User: The target is a STAS/SEC14 domain-containing protein from Hymenobacter.

Target sequence: MLLNVNTDPKDNSTCTLLYNEDEQWLTTVWKGYVDPLEAREGAEAYLLYAVQQPCALLLNDNSGLRGPWFDSLDWLNDVWAPQARRMGLRYVAHIIQADRHDDTISSHPLQQLPFELQIFREVEEAKQWLRQCRRQTT

Starting antibody Fv, with heavy (HC) and light (LC) chains each numbered sequentially: VH: EVKLLESGGGLVQPGGSQKLSCAASGFTFSEYLMSWVRQAPGKGLEWIGEIFPDDGSTNYTPSLKDKFIISRDNAKNTLYLQMSKVRSEDTALYYCARTDKLKLLYWGQGTTLTVSS VL: DIVMTQAAFSNPVTLGTSASISCRSSKSLTLLNKIDLLYWYLQKPGQSPQLLIYQNSILASGVPDRFSSSGSGTDFTLRISRVEAEDVGVYYCAQNLRDPLTFGGGTKLEIK

Predicted complex (target, then binder):
């Protein structure tokens, strides 16, 4: 179920927010060149939706992402993570950019997050981990 | 109906310890994020912190984090606030509140802690 | 910490007229220019606080539509049309954008 699409009209990069009804998780899919402002706008779209419908599981898919995305963890740690946790988020599977060894999440020291985050290169590994997490939440 | 009832207040000497309770009824306590808020006499509201229903993790106002311990017993539908090394500025009315979607929707009537000089 | 600032007293109002209560935050409370994480609470004399408005725009259940809130970013105004005697109390704004959750100092509504 498509919930939101942020599109940059200049280069058609996107952040797509989906609810996967079969897997019972939210998915954020990033495509194209995404700069820090666009990254923040996509993350804020998640918060706007989750206020109305809590979900414990998020698949964040950066595999089609180019560009810097977030350039630091400050806003994510100080604003996004606490709010997402209060909305019911408990598990995040983060799929890194295919064109990089690391991204902002994987290249910085992990902070004490209010939820569990795991990093993957492959979508199917991320999904299998989320299925295990879902069994723990039900 | 949602009900929250605080207890355990009273007179405490400076440097002492106290534990406040909040009895919850009318909802599934184990599913809700709970908060403590205090109000010093003639002053405004101050959020102390919160405790999550699923793993019991806590989050505090940073200047208060070493004074208070929030805990919960989901089997007893009870929220707790443990205080240590109390001072006169901790004299206040202490409320528990249920958090619904980022807002403090239901509040108890409060219990008064008085720290004698 | 985000500081929320309110005057301690409103201008006294006559029953049946409008009142306005201002709130200012030290940082913008706006997400994506779409919503403001700004909340209004009322504490009536001798009572615990009650939520009036959340996200600067949504009335809590049971709150009459003569209450409204306007503004965005850092400057917000609670408006009460047709003030009634039951509206007497202290009004607090609060933010829940950044930890810790913080309240304004409260504004006492007075009736002439």
């Amino acid at each position: 179920m498509l919930l939101n699409v942020n599109t940059d009209p200049k280069d058609n990069s996107t952040c797509t927010l989906l609810y996967n009804e079969d897997e019972q998780w939210l998915t954020t899919v990033w495509k194209g060149y995404v700069d820090p402002l666009e990254a923040r706008e996509g993350a804020e779209a998640y918060l706007l939706y989750a206020v109305q419908q809590p979900c414990a599981l998020l698949l964040n898919d950066n595999s089609g992402l180019r560009g810097p995305w977030f350039d630091s963890l400050d806003w994510l740690n100080d604003v996004w993570a606490p709010q997402a946790r209060r909305m019911g988020l408990r598990y995040v599977a983060h799929i890194i950019q295919a064109d990089r060894h690391d991204d902002t999440i994987s290249s910085h020291p992990l902070q004490q997050l209010p939820f569990e985050l795991q990093i993957f290169r492959e979508v199917e590994e991320a999904k299998q981990w989320l299925r295990q997490c879902r069994r723990q939440t039900t | 109906e949602v009900k929250l009832l605080e207890s355990g207040g009273g007179l405490v000497q400076p440097g002492g310890s106290q534990k406040l309770s909040c009895a919850a009824s009318g909802f599934t306590f184990s599913e809700y994020l709970m908060s403590w808020v205090r109000q010093a006499p003639g002053k405004g509201l101050e959020w102390i912190g919160e405790i999550f229903p699923d793993d019991g993790s806590t989050n505090y106002t940073p200047s208060l984090k070493d004074k208070f311990i929030i805990s919960r017993d989901n089997a007893k539908n009870t929220l707790y606030l443990q205080m240590s090394k109390v001072r006169s500025e901790d004299t206040a009315l202490y409320y528990c509140a249920r958090t619904d979607k980022l807002k403090l929707l239901y509040w108890g009537q409060g219990t008064t802690l008085t720290v004698s000089s | 910490d985000i500081v929320m600032t309110q005057a301690a007293f409103s201008n006294p109002v006559t029953l049946g007229t409008s009142a306005s209560i201002s709130c200012r935050s030290s940082k913008s409370l706006t997400l994506l220019n779409k919503i403001d994480l700004l909340y209004w609470y009322l504490q009536k004399p001798g009572q615990s606080p009650q939520l009036l408005i959340y996200q600067n725009s949504i009335l809590a259940s049971g709150v009459p539509d003569r209450f409204s809130s306007s503004g965005s970013g850092t400057d917000f105004t609670l408006r009460i049309s047709r003030v009634e005697a039951e509206d007497v109390g202290v009004y607090y704004c609060a933010q829940n954008l950044r930890d810790p959750l913080t309240f304004g100092g409260g504004t006492k509504l007075e009736i002439k």

Expert: All structures and outcomes here come from computation, not from measurement.

User: LC Q55 has no steady target contact. Does LC Q55I make a better or worse binder?

Expert: Neither; predicted binding is comparable, so the starting design remains the template. I55 also makes no lasting contact, though HC K101 gains a hydrogen bond to target V51's backbone.

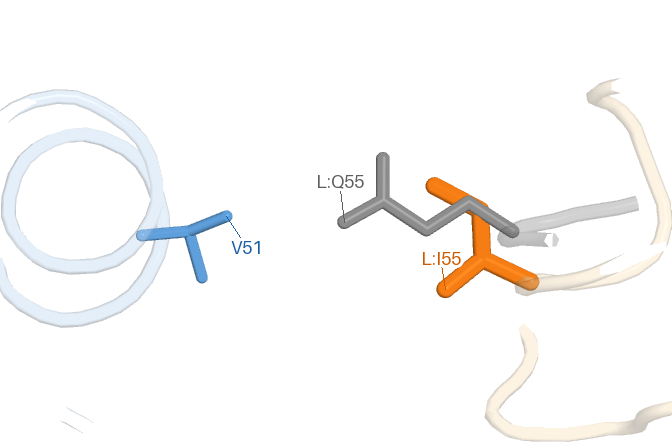
LC Q55I with target V51; close-ups show old side chains gray, new ones orange and target residues blue. Each close-up shows one of several predicted models, with close polar atoms joined by dashes; the description keeps to bonds found in a majority of the models.

User: HC F52 rests against target R85 and R86, and LC D99 forms a salt bridge with R86. Is binding lower or higher after HC F52A/LC D99Y?

Expert: Far lower in the prediction, with no reliable binding arrangement. Losing the ring, the charge or both probably leaves these arginines poorly held.

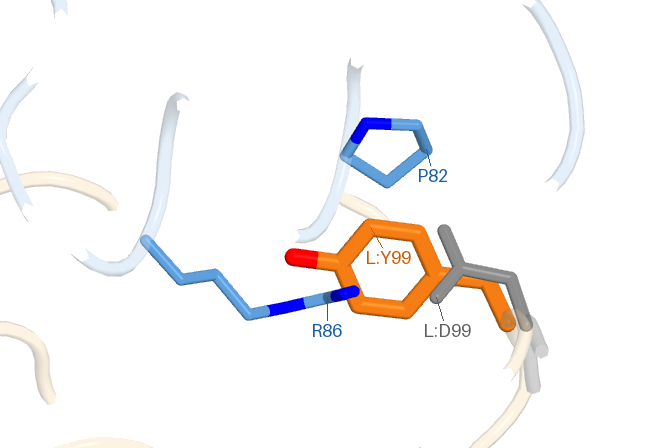
LC D99Y overlaid on the template's pose, with target P82 and R86.

User: HC D54 pairs with target R85 and R90, and LC D99 with R86. Which way does HC D54Q/LC D99S move binding?

Expert: Sharply downward, as modelled, and the docking is uncertain. Neutral side chains cannot form salt bridges, a likely cause, though the replacements cannot be judged separately.

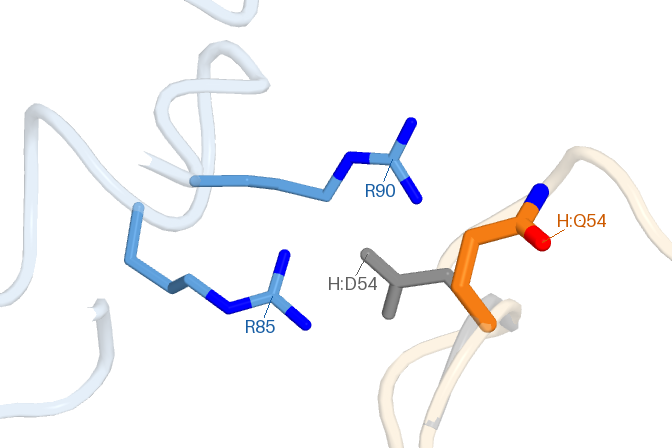
HC D54Q overlaid on the template's pose, with target R85 and R90.

User: HC F52 and D54 engage the target's arginines, while LC L32 touches E41 and E44. Is HC F52P/HC D54E/LC L32H better or worse?

Expert: Much worse, by prediction, with no dependable placement. Glutamate keeps the charge but lengthens the reach, and proline may distort CDR-H2; the culprit is unresolved.

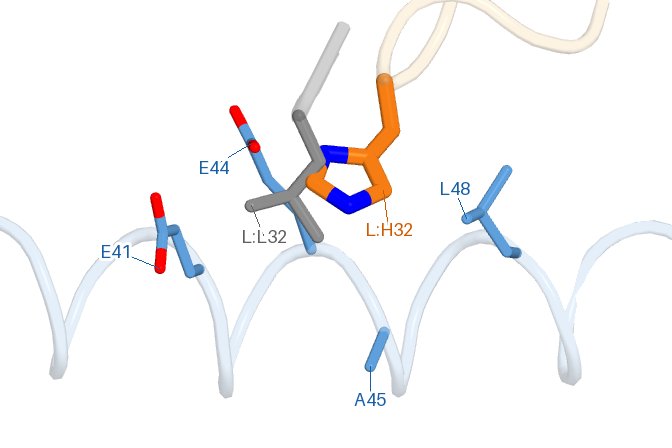
LC L32H with target E41, E44, A45 and L48.

User: HC E50 pairs with target R86, HC L102 touches R86 and M87, and LC L31 touches E44. Is binding lower or higher with HC E50Q/HC L102I/LC L31R?

Expert: Predicted binding is far lower, and no convincing complex emerges. Neutralizing a partner of R86 may contribute, as may replacing either leucine.

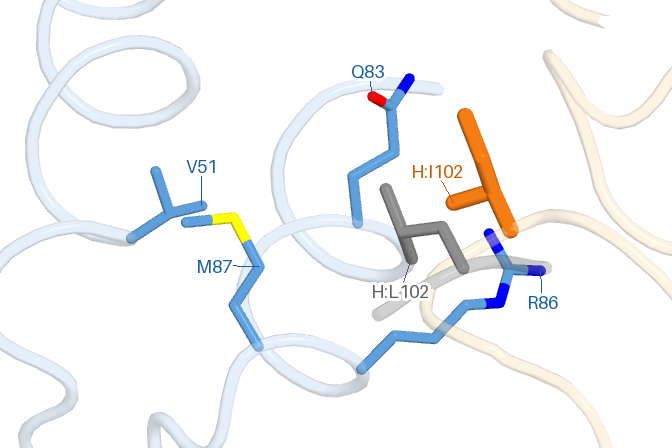
HC L102I with target V51, Q83, R86 and M87.

User: Besides the HC E50 bridge to target R86, HC S57 grazes R85. What direction does HC E50R/HC S57M take?

Expert: Steeply downward in the model, without a trustworthy orientation. R50 would plausibly repel target R86, although M57's part is unknown.

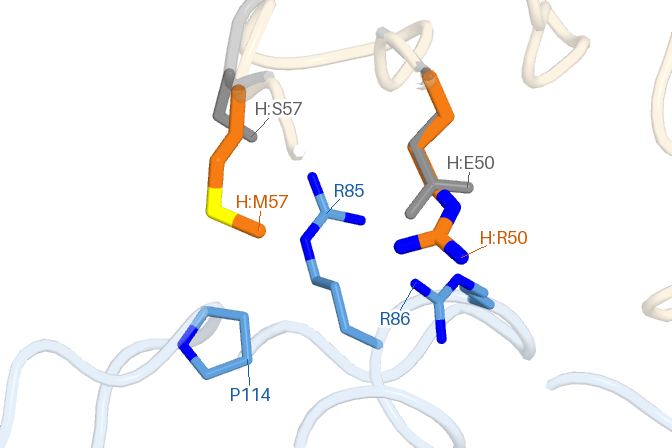
HC E50R/HC S57M overlaid on the template's pose, with target R85, R86 and P114.

User: HC K101 brushes target V51, LC I35 touches L48, and LC L97's backbone hydrogen-bonds to Q83. Is HC K101E/LC I35Y/LC L97F better or worse?

Expert: It is predicted to be much worse. E101 has no steady contact, Y35 still meets target L48, and F97 keeps the hydrogen bond while reaching V79. These contacts do not explain so large a loss.

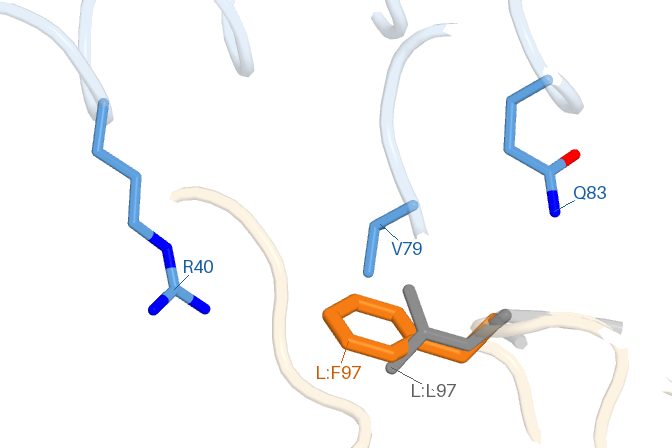
LC L97F with target R40, V79 and Q83.

User: HC L104, in CDR-H3, makes no lasting target contact. Is binding lower or higher after HC L104M?

Expert: Higher, as computed, and this design becomes the template. M104 also stays off the target, so any benefit is presumably indirect, perhaps through loop packing.

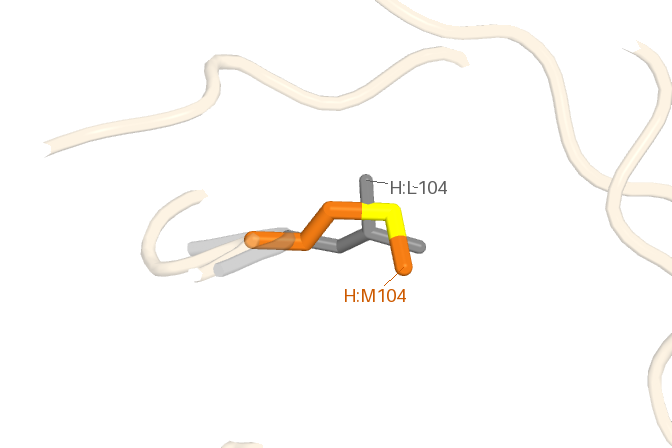
HC L104M, with no target residue near enough to draw.

User: HC L33, in CDR-H1, lies against target R86. Which way does HC L33W shift binding?

Expert: Strongly downward, by prediction. W33 still touches R86, and LC L32 and D99 gain contacts with target L48 and P82. However, HC E50, K101 and L102 lose packing against R86, V51 and M87, respectively. The bulky indole may disturb the fit.

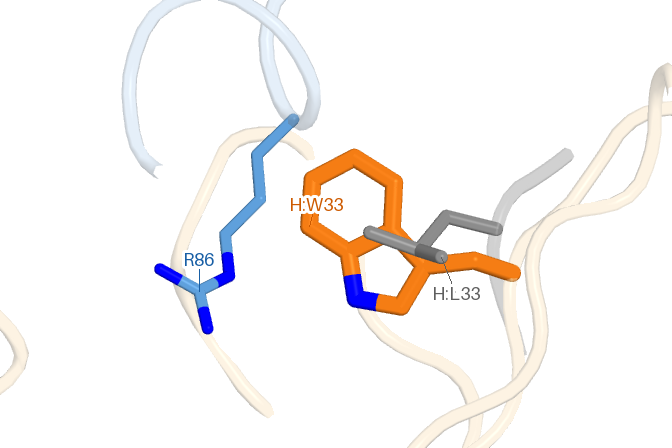
HC L33W with target R86.

User: HC L105 has no steady contact, LC N33 makes a backbone hydrogen bond with target E44, and LC I35 skims L48. Is HC L105D/LC N33P/LC I35M better or worse?

Expert: Better in the model, and all three enter the template. D105 and M35 make no lasting contact, and P33 only grazes target E44. LC L31 and L32 now reach L47, and L31 also meets Q83, suggesting a better-seated CDR-L1, though no single replacement can be credited. The heavy-chain packing lost with W33 disappears here too, so that loss alone cannot explain W33's result.

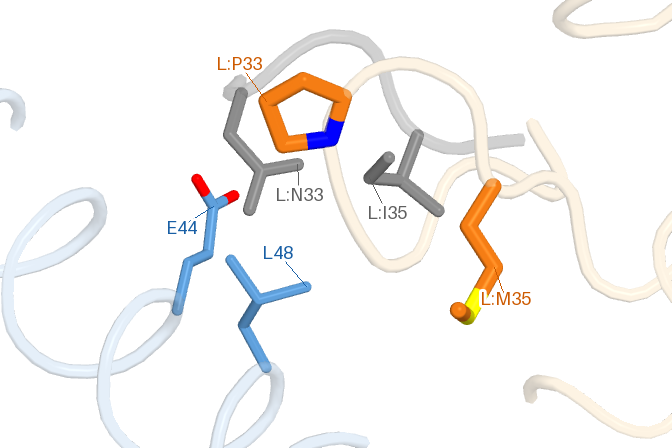
LC N33P/LC I35M with target E44 and L48.

User: HC T99 has no steady target contact. Is binding lower or higher with HC T99M?

Expert: Essentially the same, as predicted, so the template stays. M99 adds no lasting contact itself, although HC L102 regains target M87.

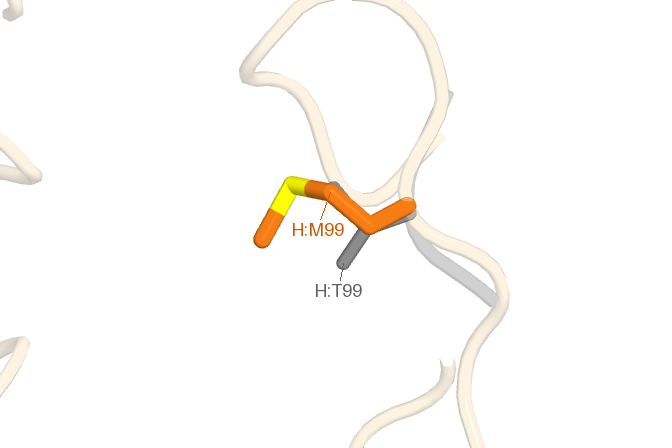
HC T99M, with no target residue within drawing range.

User: HC K101 lightly touches target V51 and Q52. What direction does HC K101Y take?

Expert: No clear change is predicted, and K101 stays. The ring settles against target V51 and M87, a reasonable hydrophobic match that brings no evident gain.

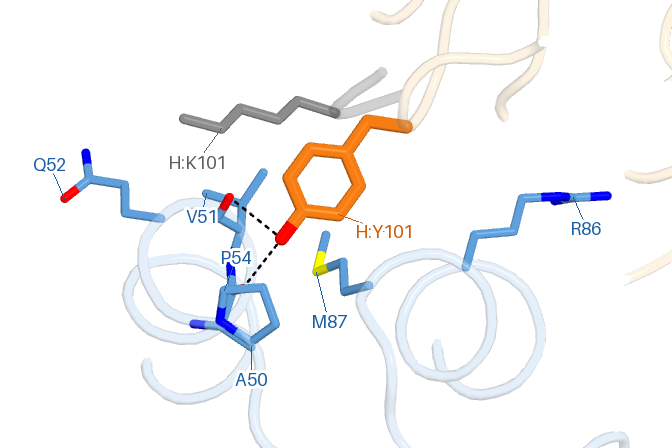
HC K101Y with target A50, V51, Q52, P54, R86 and M87.

User: HC L33 still contacts target R86. Is HC L33Y better or worse?

Expert: Neither; modelled binding is comparable, and the template is unchanged. Y33 keeps the R86 contact, suggesting room for a ring smaller than tryptophan's.

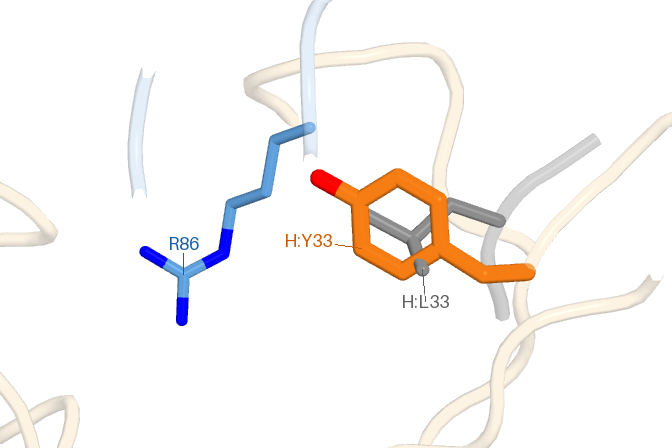
HC L33Y with target R86.

User: HC L33 meets target R86, and LC L32 meets E44, L47 and L48. Is binding lower or higher after HC L33I/LC L32A?

Expert: Higher, by prediction, making this the template. I33 keeps R86, while A32 keeps E44 and L48. HC L102 gains target M87, and LC P33 and M35 settle against E44 and L48. Alanine may let CDR-L1 sit closer, but isoleucine's share cannot be separated.

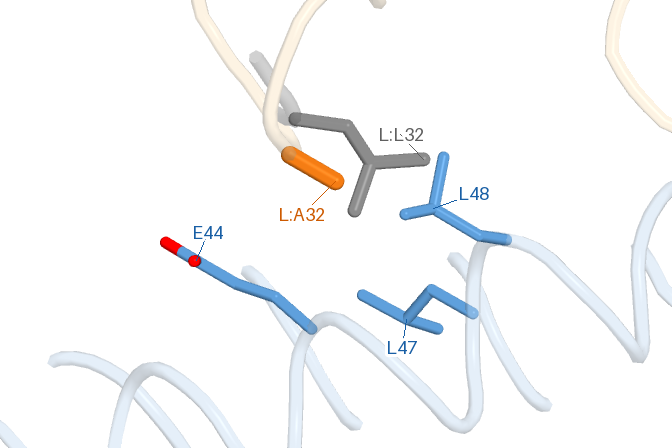
LC L32A with target E44, L47 and L48.

User: HC L102 touches target V51, R86 and M87; LC A32 touches E44 and L48; LC L37 touches Q83. Which way does HC L102R/LC A32K/LC L37I move binding?

Expert: Far downward, as computed. R102 leaves its former partners to hydrogen-bond with target Q83, K32 keeps alanine's contacts, and I37 loses contact. LC L31, P33 and M35 also lose packing. A charge probably suits the V51 and M87 patch poorly, though any of the replacements could contribute.

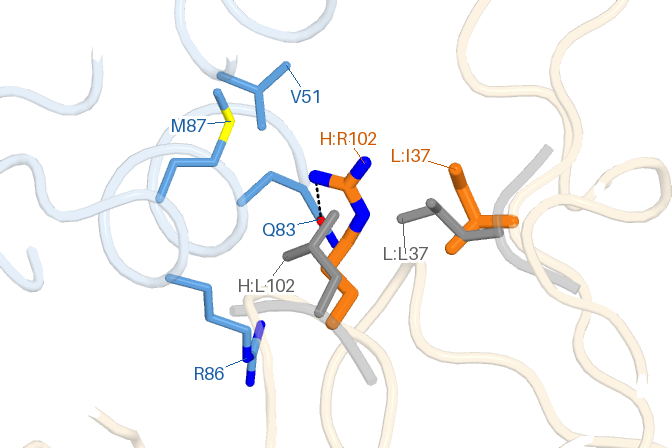
HC L102R/LC L37I with target V51, Q83, R86 and M87.

User: LC P33 sits against target E44. Is LC P33K better or worse?

Expert: Neither; predicted binding is similar, so proline stays. K33 only brushes target E44 and L48, forming no salt bridge, and LC L31 loses Q83. Proline therefore seems dispensable here.

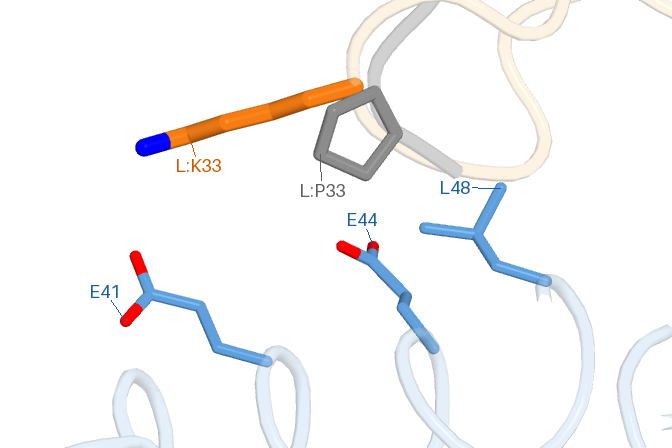
LC P33K with target E41, E44 and L48.

User: HC F52 lies against target R85 and R86. Is binding lower or higher after HC F52E?

Expert: Lower in the model, so F52 stays. E52 forms salt bridges with target R85 and R90 but gives up R86, and LC L37 loses Q83. An aromatic face against the arginines seems more useful than another acid.

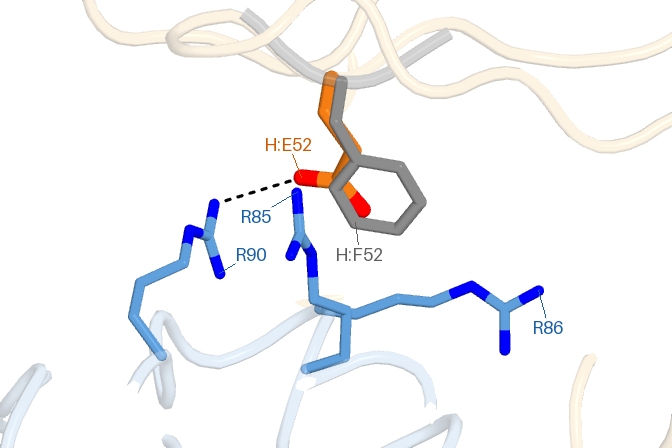
HC F52E with target R85, R86 and R90.

User: Which design is best overall, and what does this target want?

Expert: The best carries HC L33I/HC L104M/HC L105D/LC L32A/LC N33P/LC I35M. It is predicted to bind far better than the start, with a confidently modelled interface.

Final sequence: VH: EVKLLESGGGLVQPGGSQKLSCAASGFTFSEYIMSWVRQAPGKGLEWIGEIFPDDGSTNYTPSLKDKFIISRDNAKNTLYLQMSKVRSEDTALYYCARTDKLKMDYWGQGTTLTVSS VL: DIVMTQAAFSNPVTLGTSASISCRSSKSLTLAPKMDLLYWYLQKPGQSPQLLIYQNSILASGVPDRFSSSGSGTDFTLRISRVEAEDVGVYYCAQNLRDPLTFGGGTKLEIK

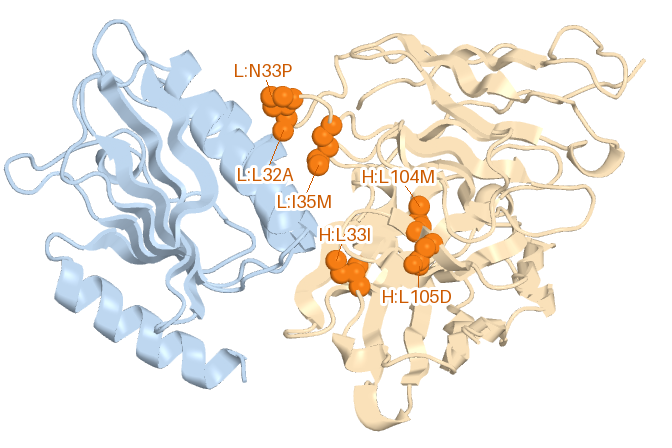
The final complex, with the target pale blue, the binder pale orange and changed side chains as orange spheres.

The predictions favor acids around the target's arginines: HC E50 and LC D99 for R86, HC D54 for R85 and R90, and HC D55 for R85. They also favor phenylalanine at HC 52 and a moderately sized hydrophobic residue at HC 33.

Elsewhere, the favored design is largely nonpolar. HC L102 covers target V51 and M87, while LC L31, a small A32, P33 and M35 fit along E44, L47, L48 and V51. The backbones of LC N96 and L97 hydrogen-bond to target Q83, and LC R98 pairs with D78. HC M104 appears to help indirectly.

The predictions argue against tryptophan at HC 33 and glutamate at HC 52. Less certainly, since those replacements come in combinations, they discourage removing the arginine-facing acids or putting arginine at HC 102.